User: I have a nanobody (VHH) modelled against the winged helix-turn-helix domain-containing protein from Vitreoscilla sp., and I'd like to learn what makes a binder better here. Numbering is sequential along each chain, not a standard antibody scheme.
The target sequence is: MEQVCMNSNSNQASTSHTKAILAYMQQGHALTSLDALRLFGCLRLAARIADIKALGYPVHTRKIKVGGKTVAQYSLFSGE
The starting nanobody is: QVQLQESGGGLVQAGGSLRLSCKASGIISSIDVMTWYRQAPGKERELVALIFSGGRTQTVDSVKGRFTISRDNVQNTVYLEMNNLKPEDTAVYYCNAFDLDKLESYWGQGTQVTVSS

Folding the sequences together gives this model.
């Protein structure tokens, strides 16, 4: 169940997810929307990626196939 | 409010070395990772190296073995030792810190590194 932006304080929930996702990517990991849901309960990864870019961090996006579907994968390290 | 000040840039011949410093001032209570980025003319800013408060580091492949990042947690200073410099390393180098408690990102103003052939 997702609570990221619609909790009693949606600003703190978004902020919490932005923090967690940025920290995860800084460790060298890449992630998709499914990864963000599974790891952090975040349903709106693209919005959190926009927040991270607004903080000044370049974010690489590549398209990958998962279960026959093309999805976006985000990372801070190029080629990752 | 945290302020970051880079220093140590300059003009150096290919094969030479420089040591960049990034000193953080202000109250830093929850900075877990500090990072060096660089931006060459006409290119996007790119990550170079990062260091966690526990001392673990990561560097990008293009500078691995030539650049070493280190941190003095007492003085809140991060260093980038750059050896065997190449013209491709010419860029403005930026220091970055992220405050986990405030969820705030801090960027320095940058220091120019120019590597002549």
């Amino acid at each position: 169940m997702e609570q990221v932006c619609m909790n009693s304080n949606s600003n703190q929930a978004s902020t919490s997810h932005t923090k967690a996702i940025l920290a995860y990517m800084q460790q060298g990991h890449a992630l998709t929307s499914l990864d963000a849901l599974r790891l952090f309960g975040c349903l709106r990864l693209a919005a959190r990626i926009a927040d991270i870019k607004a903080l000044g961090y370049p974010v690489h996006t590549r398209k990958i196939k998962v279960g026959g579907k093309t999805v976006a994968q985000y990372s801070l390290f190029s080629g990752e | 409010q945290v302020q970051l000040q880079e220093s140590g840039g300059g003009l150096v011949q290919a094969g030479g070395s420089l040591r960049l410093s990034c000193k953080a001032s202000g109250i830093i209570s929850s900075i877990d990772v500090m990072t060096w980025y660089r931006q060459a003319p006409g290119k996007e800013r790119e990550l170079v190296a990062l260091i966690f408060s526990g001392g673990r580091t990561q560097t990008v492949d293009s500078v691995k073995g030539r650049f070493t990042i280190s941190r003095d947690n007492v003085q809140n200073t991060v260093y980038l030792e750059m050896n065997n410099l190449k013209p491709e390393d010419t860029a403005v180098y930026y220091c970055n810190a992220f405050d986990l408690d405030k969820l705030e990102s801090y960027w320095g103003q940058g220091t120019q590194v120019t590597v002549s052939s």
How does this design sit on its target?

Model: Everything I can tell you, structures and binding outcomes alike, is computed from modelled complexes; none of it is measured. In the model, the nanobody covers a patch made of target helix residues Thr15, Lys19, Leu22, Gln26, Gln27 and Leu55, plus loop residues Gly28, Gly56, Tyr57, Pro58, Leu76 and Phe77.

The binder's CDR3 does much of the work. Asn96 hydrogen-bonds to target Tyr57, Phe98 lies against Leu22 and Tyr57, and Leu103 rests on Thr15 and Lys19. Leu100 also contacts Lys19 and hydrogen-bonds to it through its backbone. Ser105 hydrogen-bonds to Tyr57 and to the backbone of Leu55. In CDR2, Leu50 meets Gln26 and Phe77, while Phe52 covers Gln27. Framework residues contribute too: Tyr37 and Arg45 reach Pro58, Leu47 and Val60 touch Phe77, and Trp107 hydrogen-bonds to the backbone of Leu55.

User: Take a double variant first. How would Arg56 to Leu in CDR2 with Ser105 to Val in CDR3 change the binder's engagement with the target?

Model: It is predicted to leave engagement about unchanged, so the baseline stays as it is. Arg56 only grazes target Gln27, and Leu56 finds no steady partner. Val105 keeps its contact with Tyr57 but gives up Ser105's hydrogen bonds and its contact with Leu55. Those losses alone would suggest a decline. Perhaps valine's greasier surface against Tyr57 compensates, but the pair can't show which mutation does what.

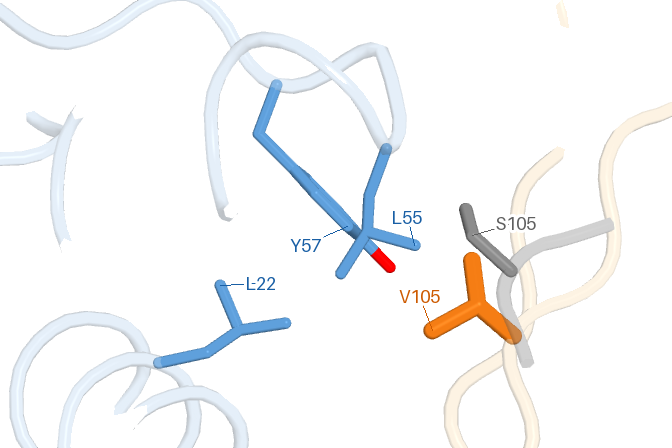
Ser105 to Val near target residues Leu22, Leu55 and Tyr57, with the old side chain in gray, the new one in orange and the target in blue. The close-ups each come from a single predicted structure, whose polar contacts are dashed; the text counts only contacts that most of the models share.

User: What's the binding outcome of Gln58 to Met, in CDR2?

Model: A predicted improvement, and Met58 joins the baseline. Gln58 sits loosely near target residues Gln26, Gln27, Gly28 and Phe77. Met58 settles firmly against Gln27, Gly28 and Phe77. A likely reason is that methionine's nonpolar side chain is a better match for the aromatic Phe77 than glutamine's polar one.

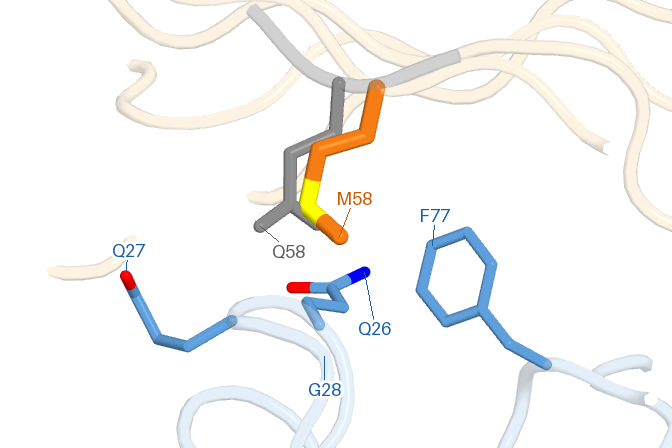
Gln58 to Met beside target residues Gln26, Gln27, Gly28 and Phe77.

User: Would you expect Val33 to Thr, in CDR1, to destabilise the binder–target complex?

Model: Yes, the complex is predicted to be strongly destabilised, and Val33 stays in the baseline. Val33 lies against target Gln26. With Thr33 the modelling doesn't settle on a reliable arrangement, so there are no new contacts to compare. Threonine is close to valine in size but more polar, so the loss of nonpolar character is a reasonable suspect.

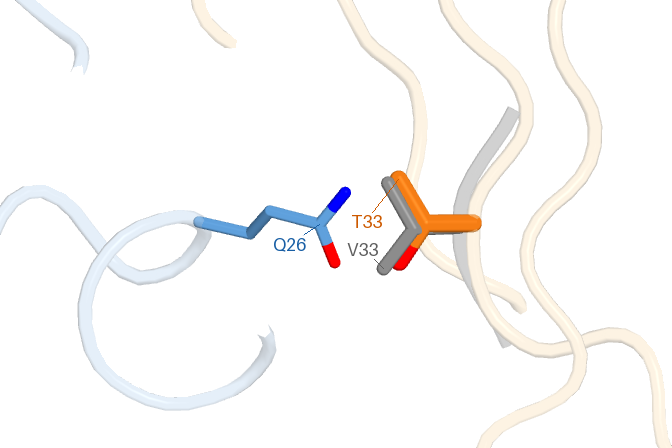
Val33 to Thr near target Gln26, with the variant laid onto the earlier design's pose.

User: Suppose Phe98 to Val were introduced into CDR3. What would happen to binding?

Model: It would probably weaken, according to the prediction, so Phe98 is kept. In the current baseline Phe98 covers target Leu22. Val98 touches Leu55 and Tyr57 instead, and the whole pose shifts. Binder Asp32 gains hydrogen bonds to Gln26 and Tyr57, and Val33 reaches Tyr57. In exchange, Tyr37 loses Tyr57 and Pro58, and Arg45 loses Pro58. Valine is smaller and not aromatic, which may leave it unable to hold the original arrangement.

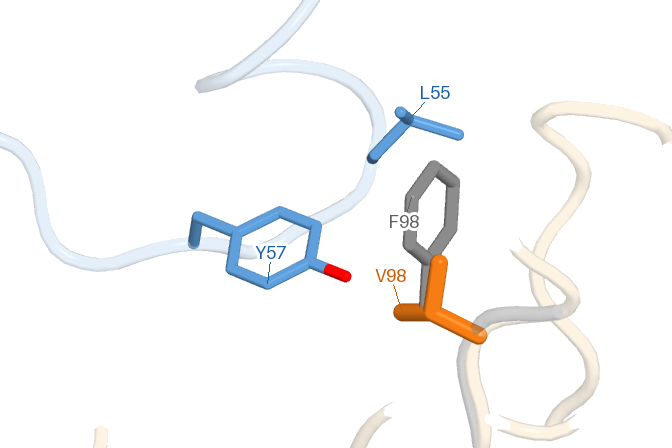
Phe98 to Val near target residues Leu55 and Tyr57, with the old binder laid onto the new pose.

User: Is binding lower or higher after Asn96 to Ser together with Leu103 to Trp, both in CDR3?

Model: Much lower, by prediction, and neither mutation is carried forward. Before the change, Asn96 hydrogen-bonds to target Tyr57 and packs against it, while Leu103 rests on Lys19. The double variant has no dependable modelled pose. Serine has a shorter side chain than asparagine and tryptophan is much bulkier than leucine, so either swap could be disruptive. The pair doesn't separate them.

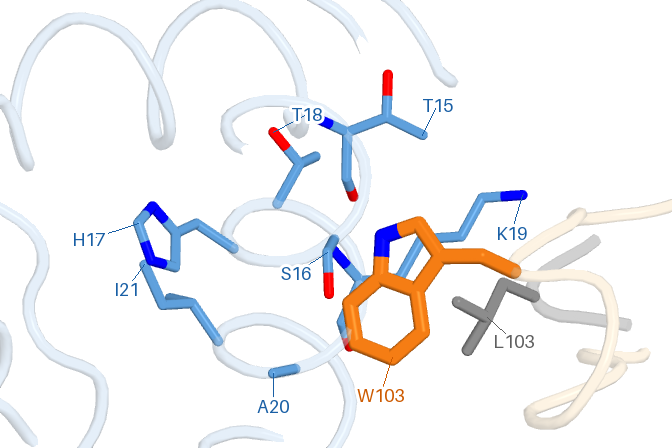
Leu103 to Trp near target residues Thr15 through Ile21, with the variant laid onto the earlier design's pose.

User: How would Leu100 to Trp, also in CDR3, change engagement with the target?

Model: It is predicted to strengthen engagement, so Trp100 enters the baseline alongside Met58. In the current baseline Leu100 makes only slight contact with target Ala23. Trp100 lies firmly on both Lys19 and Ala23. The larger aromatic side chain probably helps by offering more surface to this stretch of helix.

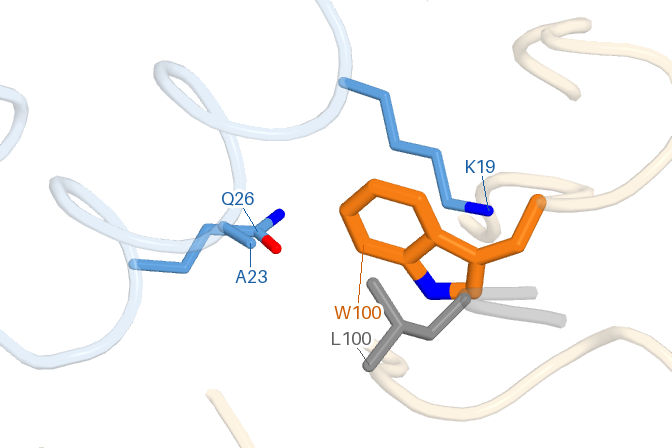
Leu100 to Trp beside target residues Lys19, Ala23 and Gln26.

User: If a larger aromatic helps there, what's the binding outcome of Phe98 to Trp?

Model: A predicted reduction, so Phe98 remains. The contacts don't reveal why: Trp98 keeps target residues Leu22 and Tyr57 and adds Leu55, while Trp100 gains a backbone hydrogen bond to Lys19. Tryptophan's extra bulk may carry a cost that a contact list misses. With valine also predicted to be worse, phenylalanine's size looks like the better fit so far.

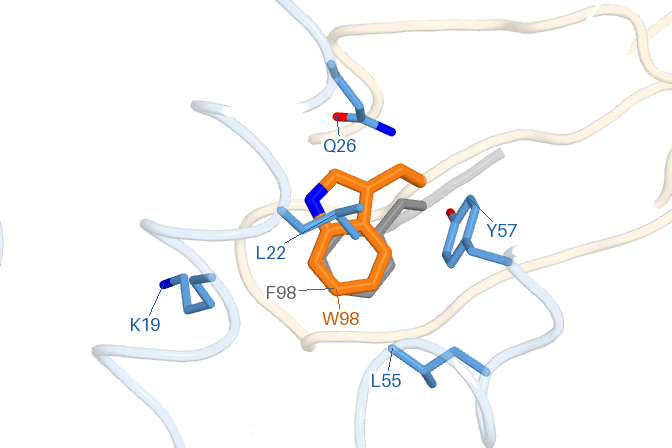
Phe98 to Trp among target residues Lys19, Leu22, Gln26, Leu55 and Tyr57.

User: Would you expect Leu103 to Asn to destabilise the complex?

Model: No, the complex is likely stabilised, and Asn103 joins Met58 and Trp100 in the baseline. Leu103 touches target Thr15 and Lys19; Asn103 keeps only Thr15. Elsewhere, Arg45 gains a hydrogen bond to the backbone of Gly56, Trp100 makes a backbone hydrogen bond to Lys19, and Phe98 moves onto Lys19 while leaving Tyr57. A polar side chain may simply be more at home beside Thr15 and the charged Lys19 than leucine is.

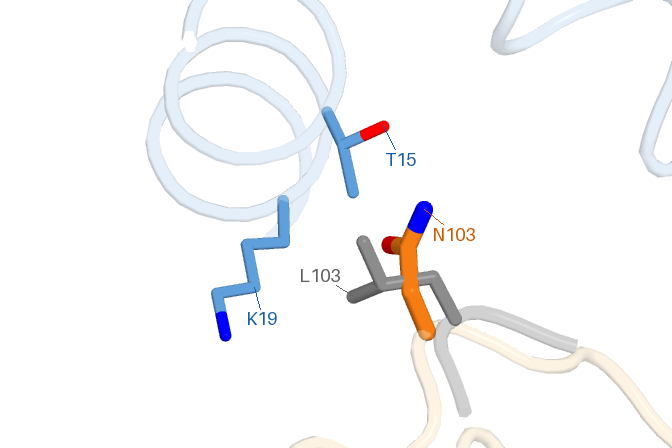
Leu103 to Asn near target residues Thr15 and Lys19.

User: Suppose position 100 were returned from Trp to Leu in this newer baseline. What would happen to binding?

Model: It would probably weaken a great deal, so Trp100 stays. Trp100 packs on target Lys19 and Ala23 and hydrogen-bonds to Lys19 through its backbone. With Leu100 the model finds no trustworthy pose. Losing the broad aromatic surface is a plausible cause. Still, the starting design has leucine here and a defined interface, so the effect seems to depend on the surrounding residues.

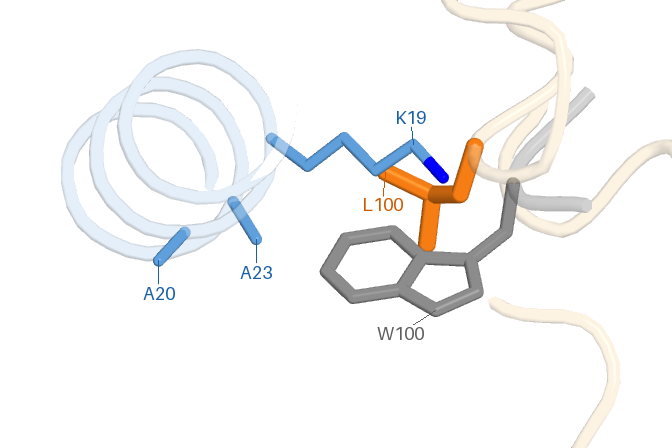
Trp100 to Leu near target residues Lys19, Ala20 and Ala23.

User: Is binding lower or higher after Leu50 to Thr, in CDR2?

Model: Lower, by prediction, and Leu50 is retained. Leu50 touches target Gln26 and Phe77. Thr50 stays on Gln26 and its side chain hydrogen-bonds to that residue's backbone, but it loses Phe77. Met58 loses Phe77 as well, and Leu47 moves from Phe77 to Gln26. Arg45 trades its bond to Gly56 for a backbone hydrogen bond to target His60, and Glu46 gains one to the backbone of Ser78. The new hydrogen bonds apparently don't repay the nonpolar contact lost around Phe77.

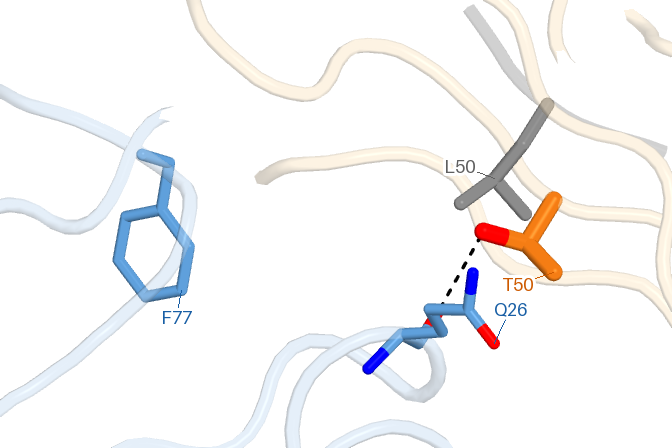
Leu50 to Thr beside target residues Gln26 and Phe77.

User: How would Asn96 to Gly with Asn103 to Tyr, both in CDR3, change engagement?

Model: It is predicted to weaken engagement, so both asparagines stay. Gly96 has no side chain to replace Asn96's hydrogen bond and packing on target Tyr57. Tyr103 does reach further than Asn103, touching Thr15, Thr18, Lys19 and Leu55. Phe98 also picks up Leu55 and Tyr57 but leaves Lys19, Trp100 gains Leu22, and Ser105 loses Tyr57. The missing Asn96 side chain may outweigh the added contacts, though the two mutations aren't tested apart.

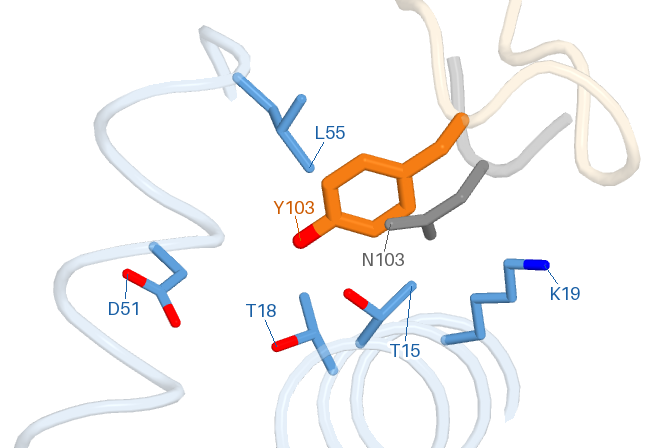
Asn103 to Tyr among target residues Thr15, Thr18, Lys19, Asp51 and Leu55.

User: What's the binding outcome of Arg56 to Leu on its own?

Model: A large predicted reduction, and Arg56 stays. The contacts don't explain it: Arg56 barely reaches target Gln27, and the Leu56 variant yields no reliable pose to inspect. The swap removes a positive charge, but whether that is the cause is unclear. Paired with Ser105 to Val in the starting design, the same mutation came out neutral, so its effect may depend on context.

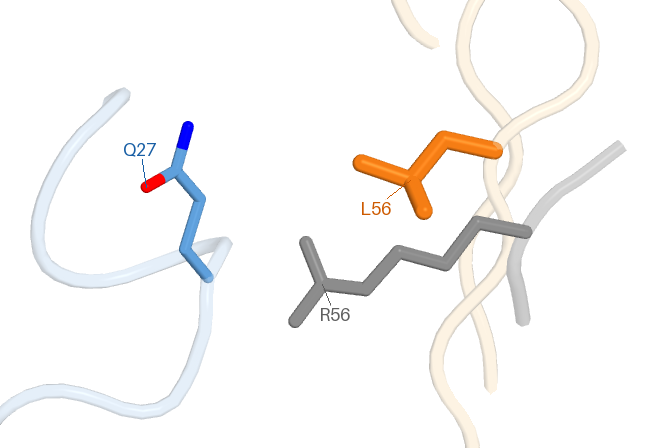
Arg56 to Leu near target Gln27.

User: Would you expect Ala97 to Thr plus Ser105 to Arg, in CDR3, to destabilise the complex?

Model: Yes, the complex is likely strongly destabilised, and the baseline is unchanged. Ala97 only brushes target Tyr57, whereas Ser105 hydrogen-bonds to Tyr57 and to the backbone of Leu55 and packs on both residues. No convincing pose emerges for the double variant. Arginine's size and charge are a possible problem at 105, but this pair can't assign the blame.

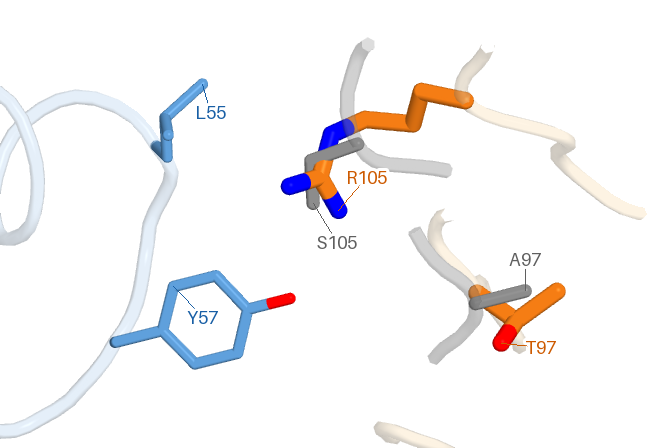
Ala97 to Thr and Ser105 to Arg near target residues Leu55 and Tyr57.

User: Suppose Ser105 to Tyr were introduced instead. What would happen to binding?

Model: It would probably weaken severely, so Ser105 stays. Tyr105 still touches target Leu55, but both of Ser105's hydrogen bonds and its packing on Tyr57 are gone. Neighbouring contacts change as well: Trp100 swaps Lys19 for a hydrogen bond to Gln26 and contact with Gln27, and Asn103 lets go of Thr15. The likely trouble is bulk, since tyrosine is far larger than serine.

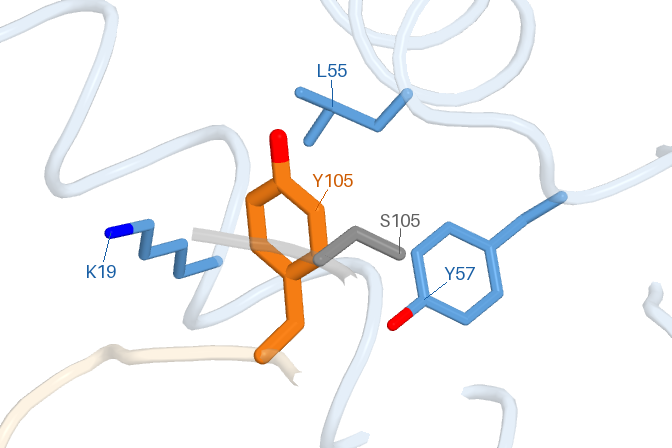
Ser105 to Tyr near target residues Lys19, Leu55 and Tyr57.

User: Is binding lower or higher after Ser105 to Arg alone?

Model: Much lower, by prediction, and Ser105 is kept. The modelling again gives no firm pose, so only the old contacts, with target Leu55 and Tyr57, can be described. A long, charged side chain probably doesn't suit a place that serine fills compactly. This mutation is damaging without any help from Ala97 to Thr, whose own effect remains unknown.

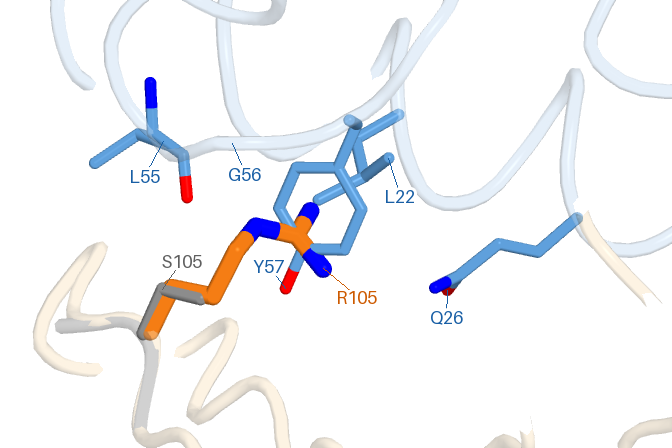
Ser105 to Arg among target residues Leu22, Gln26, Leu55, Gly56 and Tyr57, with the variant laid onto the earlier design's pose.

User: Back in CDR1, how would Val33 to Gln change engagement?

Model: It is predicted to weaken engagement greatly, so Val33 remains. Val33 packs on target Gln26, and the Gln33 variant has no pose worth interpreting. Glutamine is both larger and more polar. Because threonine, which is similar in size to valine, also fares far worse, polarity is the more consistent explanation.

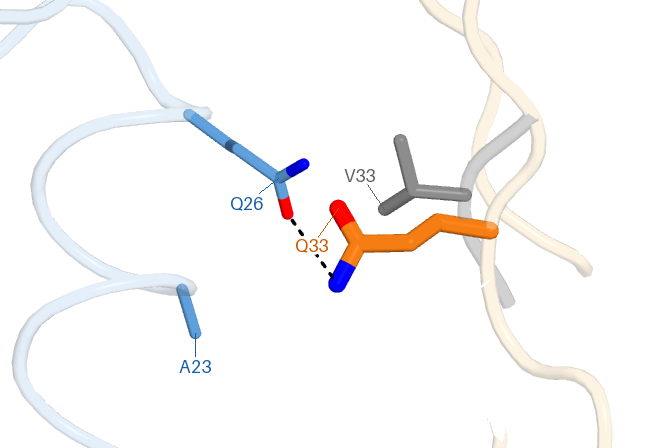
Val33 to Gln near target residues Ala23 and Gln26.

User: What's the binding outcome of Asn96 to Leu, in CDR3?

Model: A large predicted reduction, so Asn96 stays. Asn96 both hydrogen-bonds to target Tyr57 and packs on it. Leucine is of similar size but cannot form a side-chain hydrogen bond, which is the likeliest reason for the drop. No stable pose is available to show what Leu96 would touch.

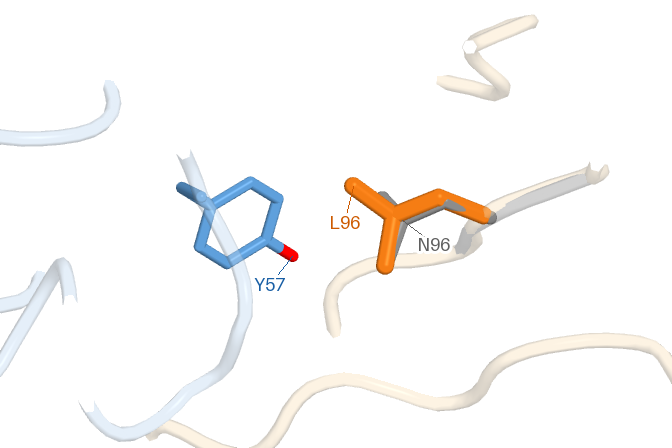
Asn96 to Leu near target Tyr57, with the variant laid onto the earlier design's pose.

User: Would you expect Trp100 to Leu together with Ser105 to Ala to destabilise the complex?

Model: No, the complex is likely stabilised, and both mutations enter the baseline. Leu100 keeps the backbone hydrogen bond to target Lys19 but loses the packing on Lys19 and Ala23. Ala105 gives up Ser105's hydrogen bonds yet still packs on Leu55 and Tyr57. The contacts alone don't explain a gain. Trp100 to Leu is strongly unfavorable by itself, so the pairing matters; Ser105 to Ala may help by placing a small nonpolar side chain there, but it isn't tested alone.

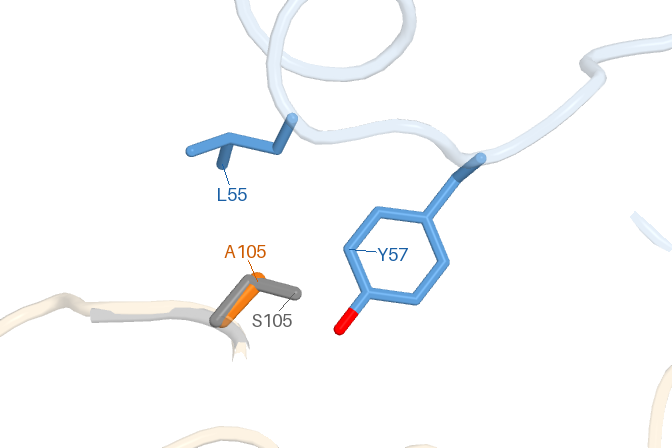
Ser105 to Ala beside target residues Leu55 and Tyr57.

User: So where does that leave the best design?

Model: This last variant is the overall best, predicted to bind far better than the starting design. It differs from the start at three positions: Met58, Asn103 and Ala105. Position 100 is back to its original leucine.
The final sequence is: QVQLQESGGGLVQAGGSLRLSCKASGIISSIDVMTWYRQAPGKERELVALIFSGGRTMTVDSVKGRFTISRDNVQNTVYLEMNNLKPEDTAVYYCNAFDLDKNEAYWGQGTQVTVSS

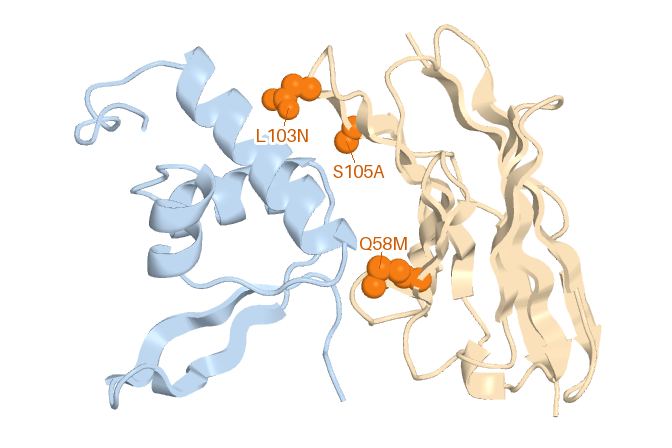
The whole final complex, with the target in pale blue, the binder in pale orange and the side chains that differ from the start as orange spheres.

User: What does this target want from a binder, then?

Model: The predictions favor a nonpolar CDR2 surface around target Phe77. Leu50 and Met58 serve it well, with Leu47 and Val60 alongside; threonine at 50 is worse despite its new hydrogen bond. In CDR1, keep a small nonpolar residue at 33, against Gln26, and avoid threonine or glutamine.

In CDR3, Asn96 deserves protection. It pairs a hydrogen bond with packing on Tyr57, and leucine there is predicted to be far worse; serine and glycine appear only in losing pairs. At 98, phenylalanine beats both the smaller valine and the larger tryptophan. At 103, near Thr15 and Lys19, polar asparagine improves on leucine, while tryptophan and tyrosine remain uncertain because each was paired with a change at 96.

Position 105, facing Leu55 and Tyr57, favors a small side chain. Serine and alanine both work in context, and tyrosine and arginine are strongly disfavored. Position 100 depends on its surroundings: tryptophan helps in one baseline, yet leucine with Ala105 does better in a later one. Leave Arg56 alone unless its neighbours change too, because its loss is costly for reasons the contacts don't show.

Tyr37, Arg45, Phe52 and Trp107 also touch the target in the final model, but they were never varied, so their importance is untested. The broad lesson is to match each spot's size and polarity, and not to assume that more contacts or more hydrogen bonds mean better predicted binding.